Client: The only tryptophan in my target, a BolA-like protein from Bacillariophyta, lies at the binding site. The target sequence is: MSEVADQVKQVCETNFAPVEFVECIDESDGCGAKLRLTIASDVFDKVPLIQRHRKVQKILNEAGLGMDQIHAITIKAWTIEQYRKKQAA

My starting nanobody is: EVQLVESGGGLVQPGGSLRLSCTASGMTFDVLEEGWYRQAPGNQRELAATIDSGGSTKYADSVKGRFTISRDKNTVYLQMNSLKPEDTAVYYCHLMILPKGDELVTYWGQGTQVTVSS

This is the structural model for those sequences.
Amino acid sequence: MSEVADQVKQVCETNFAPVEFVECIDESDGCGAKLRLTIASDVFDKVPLIQRHRKVQKILNEAGLGMDQIHAITIKAWTIEQYRKKQAA
Amino acid sequence: EVQLVESGGGLVQPGGSLRLSCTASGMTFDVLEEGWYRQAPGNQRELAATIDSGGSTKYADSVKGRFTISRDKNTVYLQMNSLKPEDTAVYYCHLMILPKGDELVTYWGQGTQVTVSS
């Protein structure tokens, strides 16, 4: 259900503020089982890629968005500079 | 598409043993980490054990010396010995891969129940 994707987006907007961009796409049939999440925030500055993902997953777990309903998640966790470079390309 | 199939859970008495398995199928990219998390009723999901691509393992303090994670090809095992009632939880396997240079994908299994009760 797209409600899970909306909840993920909102939680990330709050916890990684200030954000340049947050998008969460439900790649399942609306049940929230497969998500694609993009976050652009300087919270990730100088943070290694795997630790960025761990930060995101920890925040989602603490918000009650546990993996009992999300079976796969793709995460693009970028600094704002990285995001702007991807958009310019 | 990657699929995870878990097995090995069940009911066991305190002091007993169980062996969980998690088999991954589908296209495989660079695997960064595999492992097991658990969630008891009313608690947050917690790490039980992980094994990285280099074979390095990490365990929660609560299971050290009792649980052993190992990997054989596409299957990750969790040998659980000297089980205690506080080990009762749903156990979820996870697989973390890096299909492209700046995106990470995590897959979770559906969970298998482990119940330790006399």

Consultant: That tryptophan is W78, numbering sequentially along each chain. The nanobody's CDR3 loop reaches it, pairs with the target strand at I73 and I75, and leans on the helix bearing L49, I50 and H53. Every structure and every verdict on binding here is computed, not measured.

Client: Take E103Y, T106L and Y107R. Binder E103 salt-bridges target R36 and K76, T106 hydrogen-bonds target Q57, and Y107 rests on target A72. Do they disrupt association?

Consultant: Yes, predicted association falls. The salt bridges and Q57 bond vanish, and R107 nears the target's like-charged K34, so the cause is ambiguous.

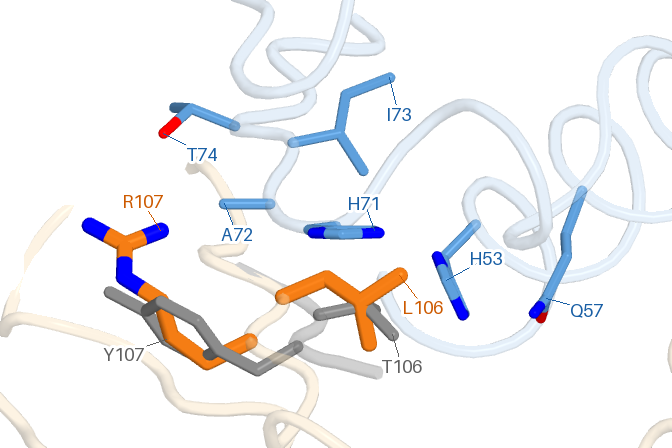
T106L and Y107R near target Q57 and A72, with old side chains gray, new ones orange and target residues blue. Throughout, dashed lines are the polar contacts of just the one model drawn; a bond that most other predictions lack is treated as absent in the text.

Client: What's the likely effect of D102Q with Y107N? Binder D102 hydrogen-bonds target W78 and salt-bridges K86.

Consultant: Likely a large loss in binding. No reliable pose emerges, so the contacts can't explain it.

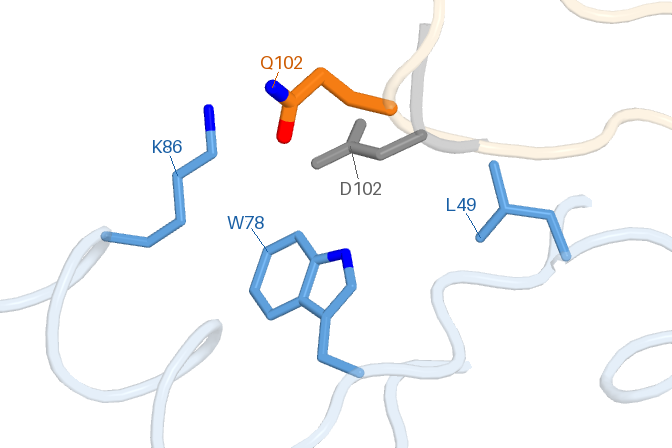
D102Q near target L49, W78 and K86.

Client: Do D30I, L104I and V105G impair binding? D30 has no steady partner, L104 nestles against target L49, I50 and H53, and V105 meets target T74.

Consultant: No, predicted binding is about level. I104 keeps those three neighbors, while G105 only grazes the target.

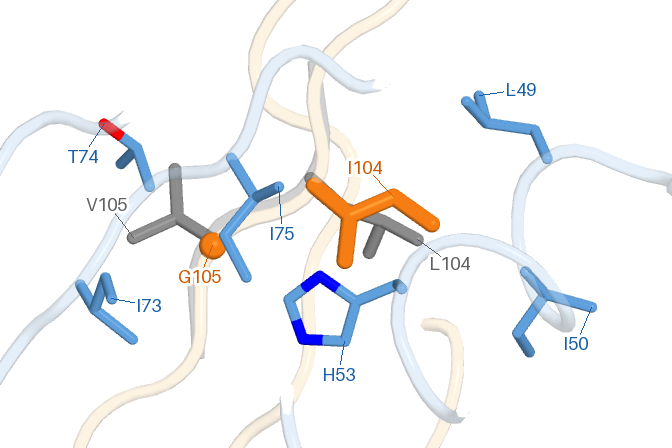
L104I and V105G near target L49, I50, H53 and T74.

Client: In CDR1, L32 leans on target I50. What's L32G likely to do to binding?

Consultant: Likely diminish it. Glycine loses the contact, suggesting that I50 benefits from hydrophobic cover.

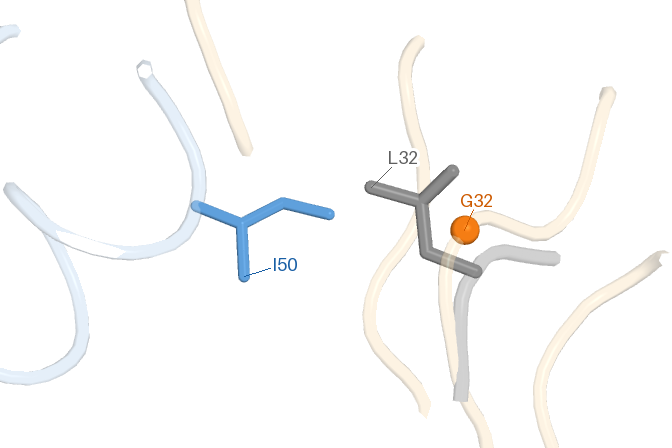
L32G near target I50.

Client: Does Y107N alone, replacing the ring on target A72, compromise binding?

Consultant: Yes, the prediction is worse. Asparagine merely brushes target H71 and A72, probably being too small and polar. The drop is milder than with D102Q included, hinting that D102 matters too.

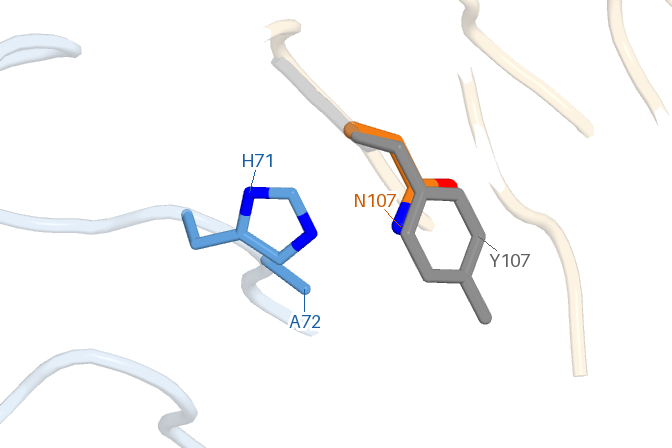
Y107N near target H71 and A72.

Client: L98 skims target L49, and L104 sits against the same helix. Do L98F and L104F disrupt association?

Consultant: No, modelled association is essentially unaffected. Both rings keep similar packing, so the helix seems to tolerate them. The starting design remains the current lead.

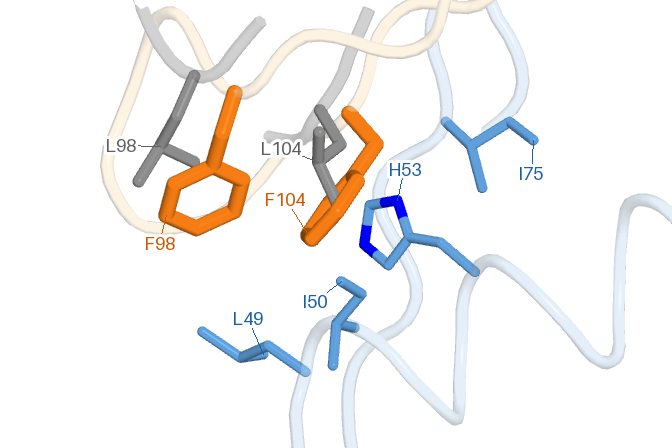
L98F and L104F near target L49, I50 and H53.

Client: What's the likely effect of L32I and L104I, two leucines that both touch target I50?

Consultant: Likely a large gain, making this the current lead. The isoleucines pack against the same residues, so contacts don't explain it. Their branching may fit better, but neither mutation is tested alone.

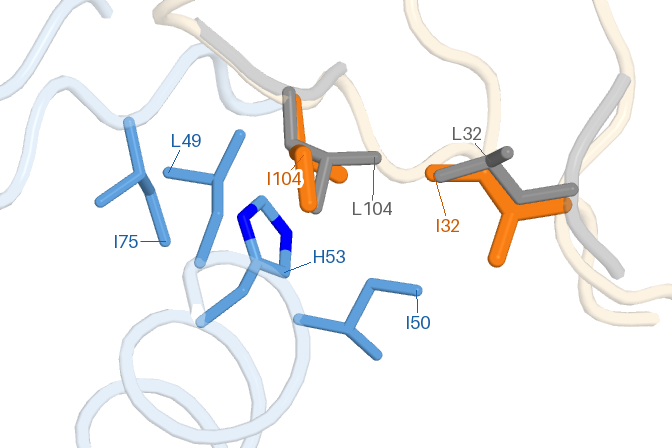
L32I and L104I near target L49, I50 and H53.

Client: Do E33R, D102Q and I104Y impair binding? E33 and D102 salt-bridge target R54 and K86, and I104 sits on the helix.

Consultant: Yes, severely, in the prediction, with no trustworthy pose. Removing two acids and putting arginine opposite R54 is a plausible cause, though the tyrosine may contribute.

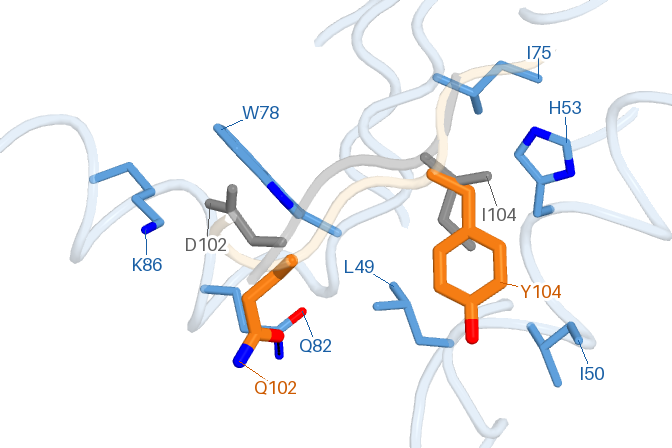
D102Q and I104Y near target I50, H53, W78 and K86.

Client: What are V31I, S56I and T106N likely to do? The first two positions lack steady contacts, while T106 now hydrogen-bonds target H53 and Q57.

Consultant: Likely diminish binding. N106 keeps the H53 bond but drops Q57, and framework contacts with target N61 and M67 are lost. Either could matter.

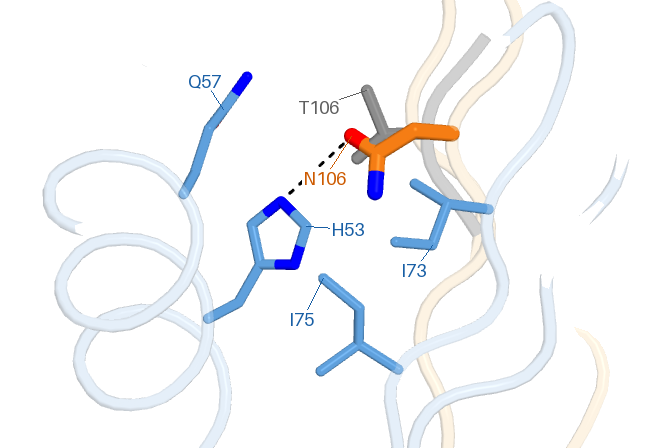
T106N near target H53, Q57 and I73.

Client: Do G101D, T106H and Y107F compromise binding relative to the current lead? G101 grazes target L49, T106 has those two bonds, and Y107 covers target A72.

Consultant: Yes, the computed loss is large. H106 bonds Q57 but not H53, D101 puts a charge near hydrophobic L49, and F107 still covers A72. Their effects can't be separated.

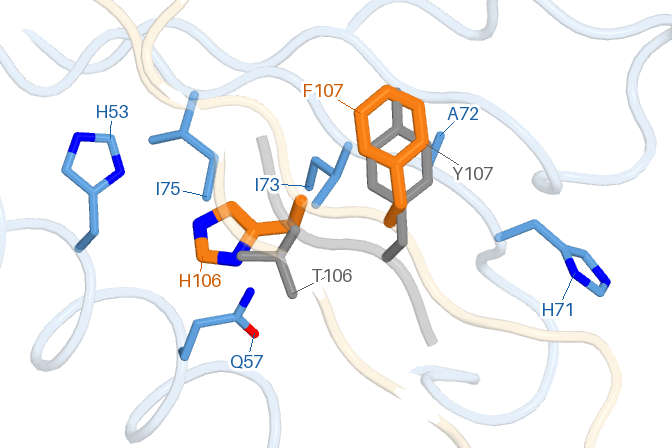
T106H and Y107F near target H53, Q57 and A72.

Client: Do L98Y, I104G and Y107L disrupt association? The old residues respectively skim target L49, fill the L49, I50 and H53 patch, and cover A72.

Consultant: Yes, predicted association drops sharply. Y98 now presses on L49 and L107 reaches A72, but G104 retains only its backbone bond to target I75. The vacated patch is my main suspect.

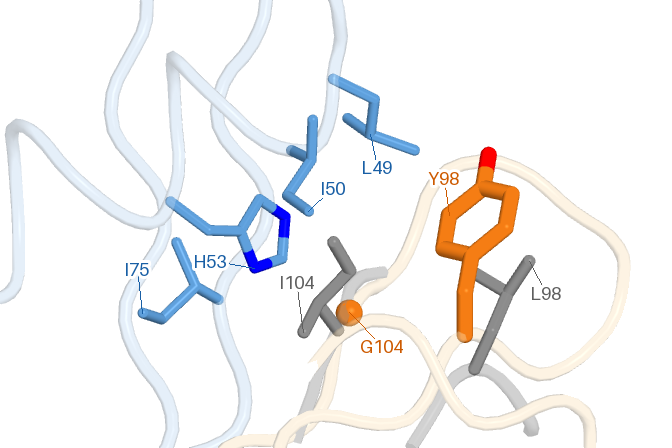
L98Y and I104G near target L49, I50, H53 and I75.

Client: What's the likely effect of D52N, P99L and T106S? Of these positions, only T106 steadily engages the target, including H53 and Q57.

Consultant: Likely a gain, and this becomes the current lead. Serine keeps both bonds, L99 brushes target T74, and N52 finds no partner. Packing grows on target L49, H71 and I73, although the K86 salt bridge goes. The loop may settle better, with no single mutation clearly responsible.

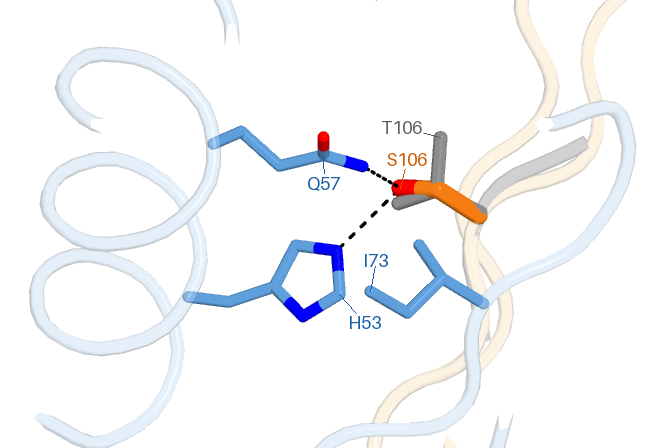
T106S near target H53, Q57 and I73.

Client: Do D30I and M96L impair binding? D30 remains unpartnered, and M96 touches target I50 and H53.

Consultant: Yes, modelled binding weakens. I30 makes no steady contact, and L96 keeps only H53.

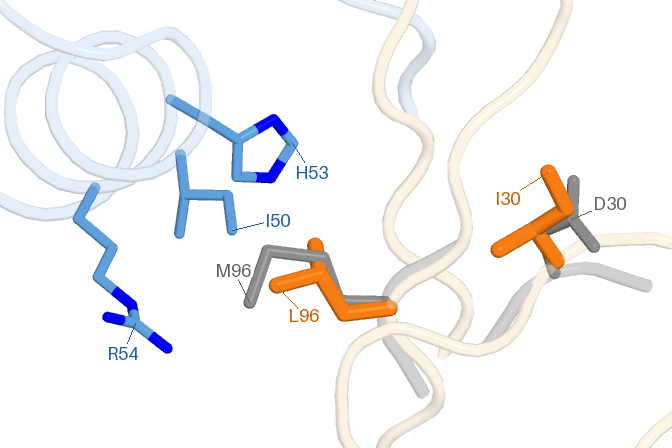
D30I and M96L, with target I50, H53 and R54.

Client: What's M96L alone likely to do to that same methionine's hold?

Consultant: Likely diminish it. The I50 contact goes again, and this mutation suffices for a loss. Flexible, unbranched methionine may fit the helix better.

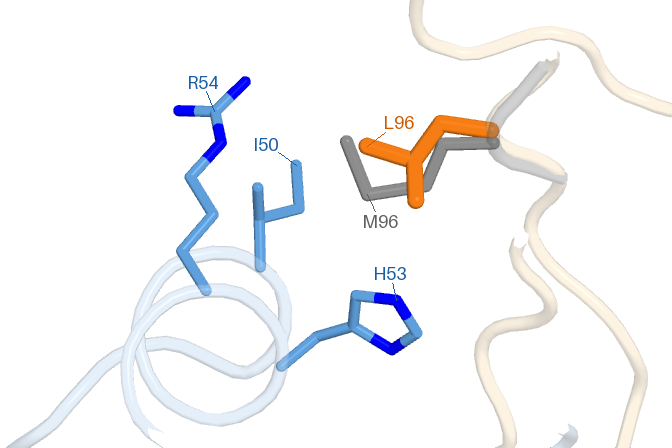
M96L near target I50, H53 and R54.

Client: E103 salt-bridges target R36 and K76 and lies against T74. Does E103A compromise binding relative to the current lead?

Consultant: No, it's a predicted improvement and is carried forward. Alanine gives up both bridges, but neighboring D102 regains target K86 and gains a backbone hydrogen bond with W78. A small residue perhaps frees the loop to place D102 better.

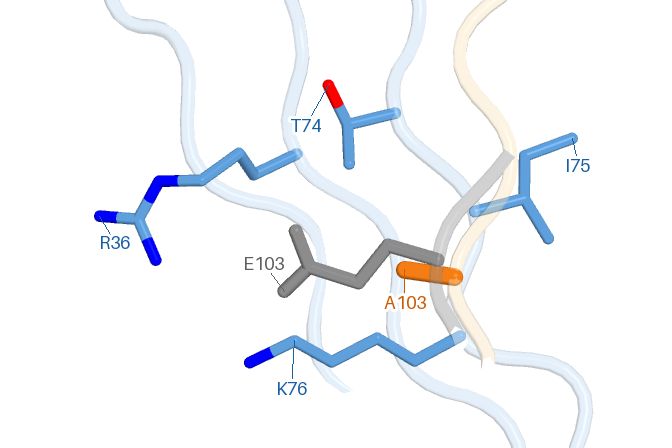
E103A near target R36, T74 and K76.

Client: Do K100P and Y107M disrupt association? K100 has no steady partner, and Y107 covers target A72.

Consultant: Yes, computed association declines. M107 still touches A72, but D102 loses its bonds to target W78 and K86. Proline might distort the loop, or the tyrosine may be missed.

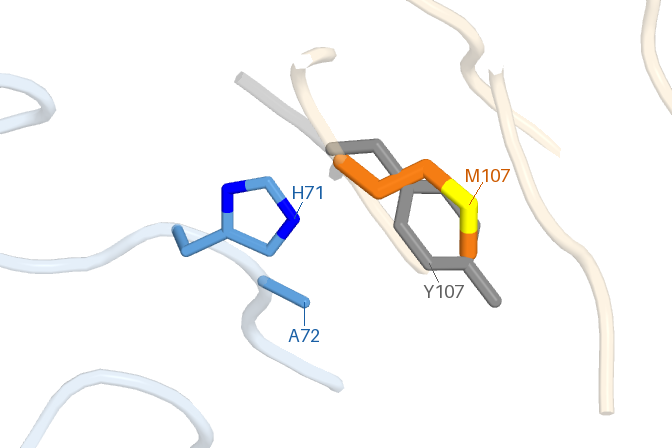
Y107M near target H71 and A72.

Client: In the current lead, M96 touches only target H53. What's the likely effect of M96L here?

Consultant: Likely a loss. Leucine keeps H53, so losing I50 can't be the whole story at this position, and the contacts leave the result unexplained.

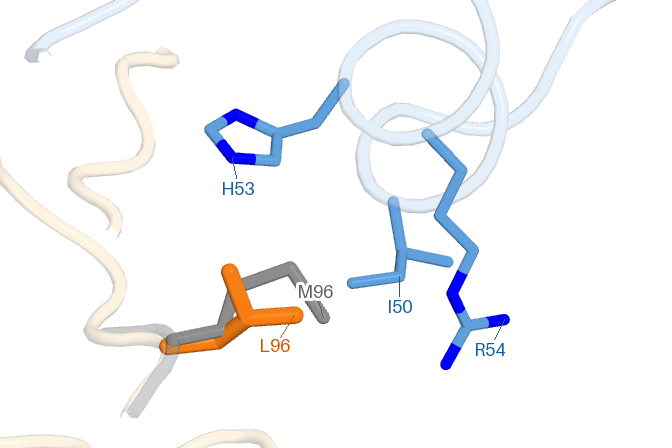
M96L near target I50, H53 and R54.

Client: Do E33W, L99H and V105H impair binding? E33 salt-bridges target R54, L99 grazes target T74, and V105 rests on it.

Consultant: Yes, the predicted loss is large. H105 hydrogen-bonds T74, but W33 and H99 find no steady partner, and S106 loses its bonds to target H53 and Q57. Losing those and the R54 bridge probably outweighs the new bond.

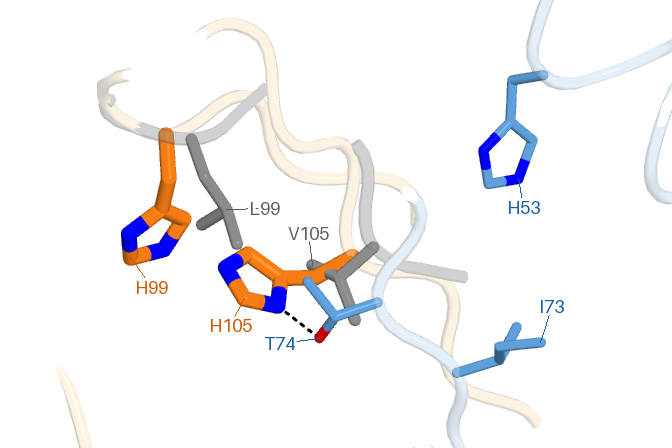
L99H and V105H, with target H53, I73 and T74.

Client: Which design comes out best?

Consultant: The one from the E103A round, which also carries L32I, D52N, P99L, L104I and T106S. It has a confidently modelled interface and is predicted to bind far better than the start. Its sequence is: EVQLVESGGGLVQPGGSLRLSCTASGMTFDVIEEGWYRQAPGNQRELAATINSGGSTKYADSVKGRFTISRDKNTVYLQMNSLKPEDTAVYYCHLMILLKGDAIVSYWGQGTQVTVSS

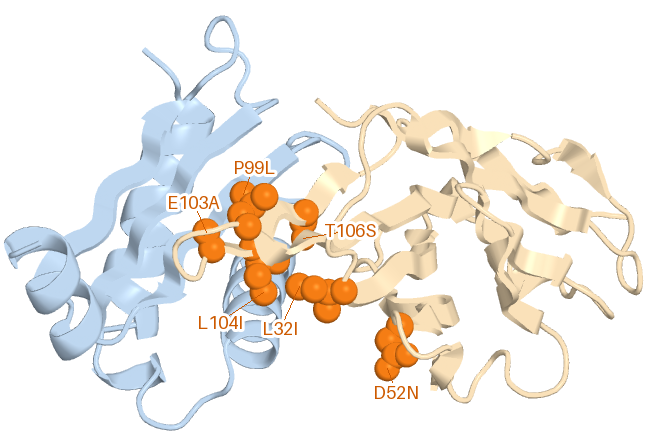
The final complex, with the target pale blue, the binder pale orange and side chains that differ from the start as orange spheres.

Client: So what does this target want from a binder?

Consultant: The predictions favor hydrophobic cover for target L49, I50 and H53, with isoleucines at binder positions 32 and 104 and methionine at 96. They favor backbone pairing from binder 104, 106 and 108 to target I75, I73 and H71, a small hydroxyl residue at 106 bonding target H53 and Q57, and tyrosine at 107 over target A72. The best design also keeps acids at 33 and 102, facing target R54 and K86, while alanine beats glutamate at 103, so not every salt bridge helps.

They disfavor glycine at 32, leucine at 96 and asparagine at 107. On weaker evidence from combined mutations, they also argue against glycine at 104, larger residues at 106, and replacing the acid at 33 or 102.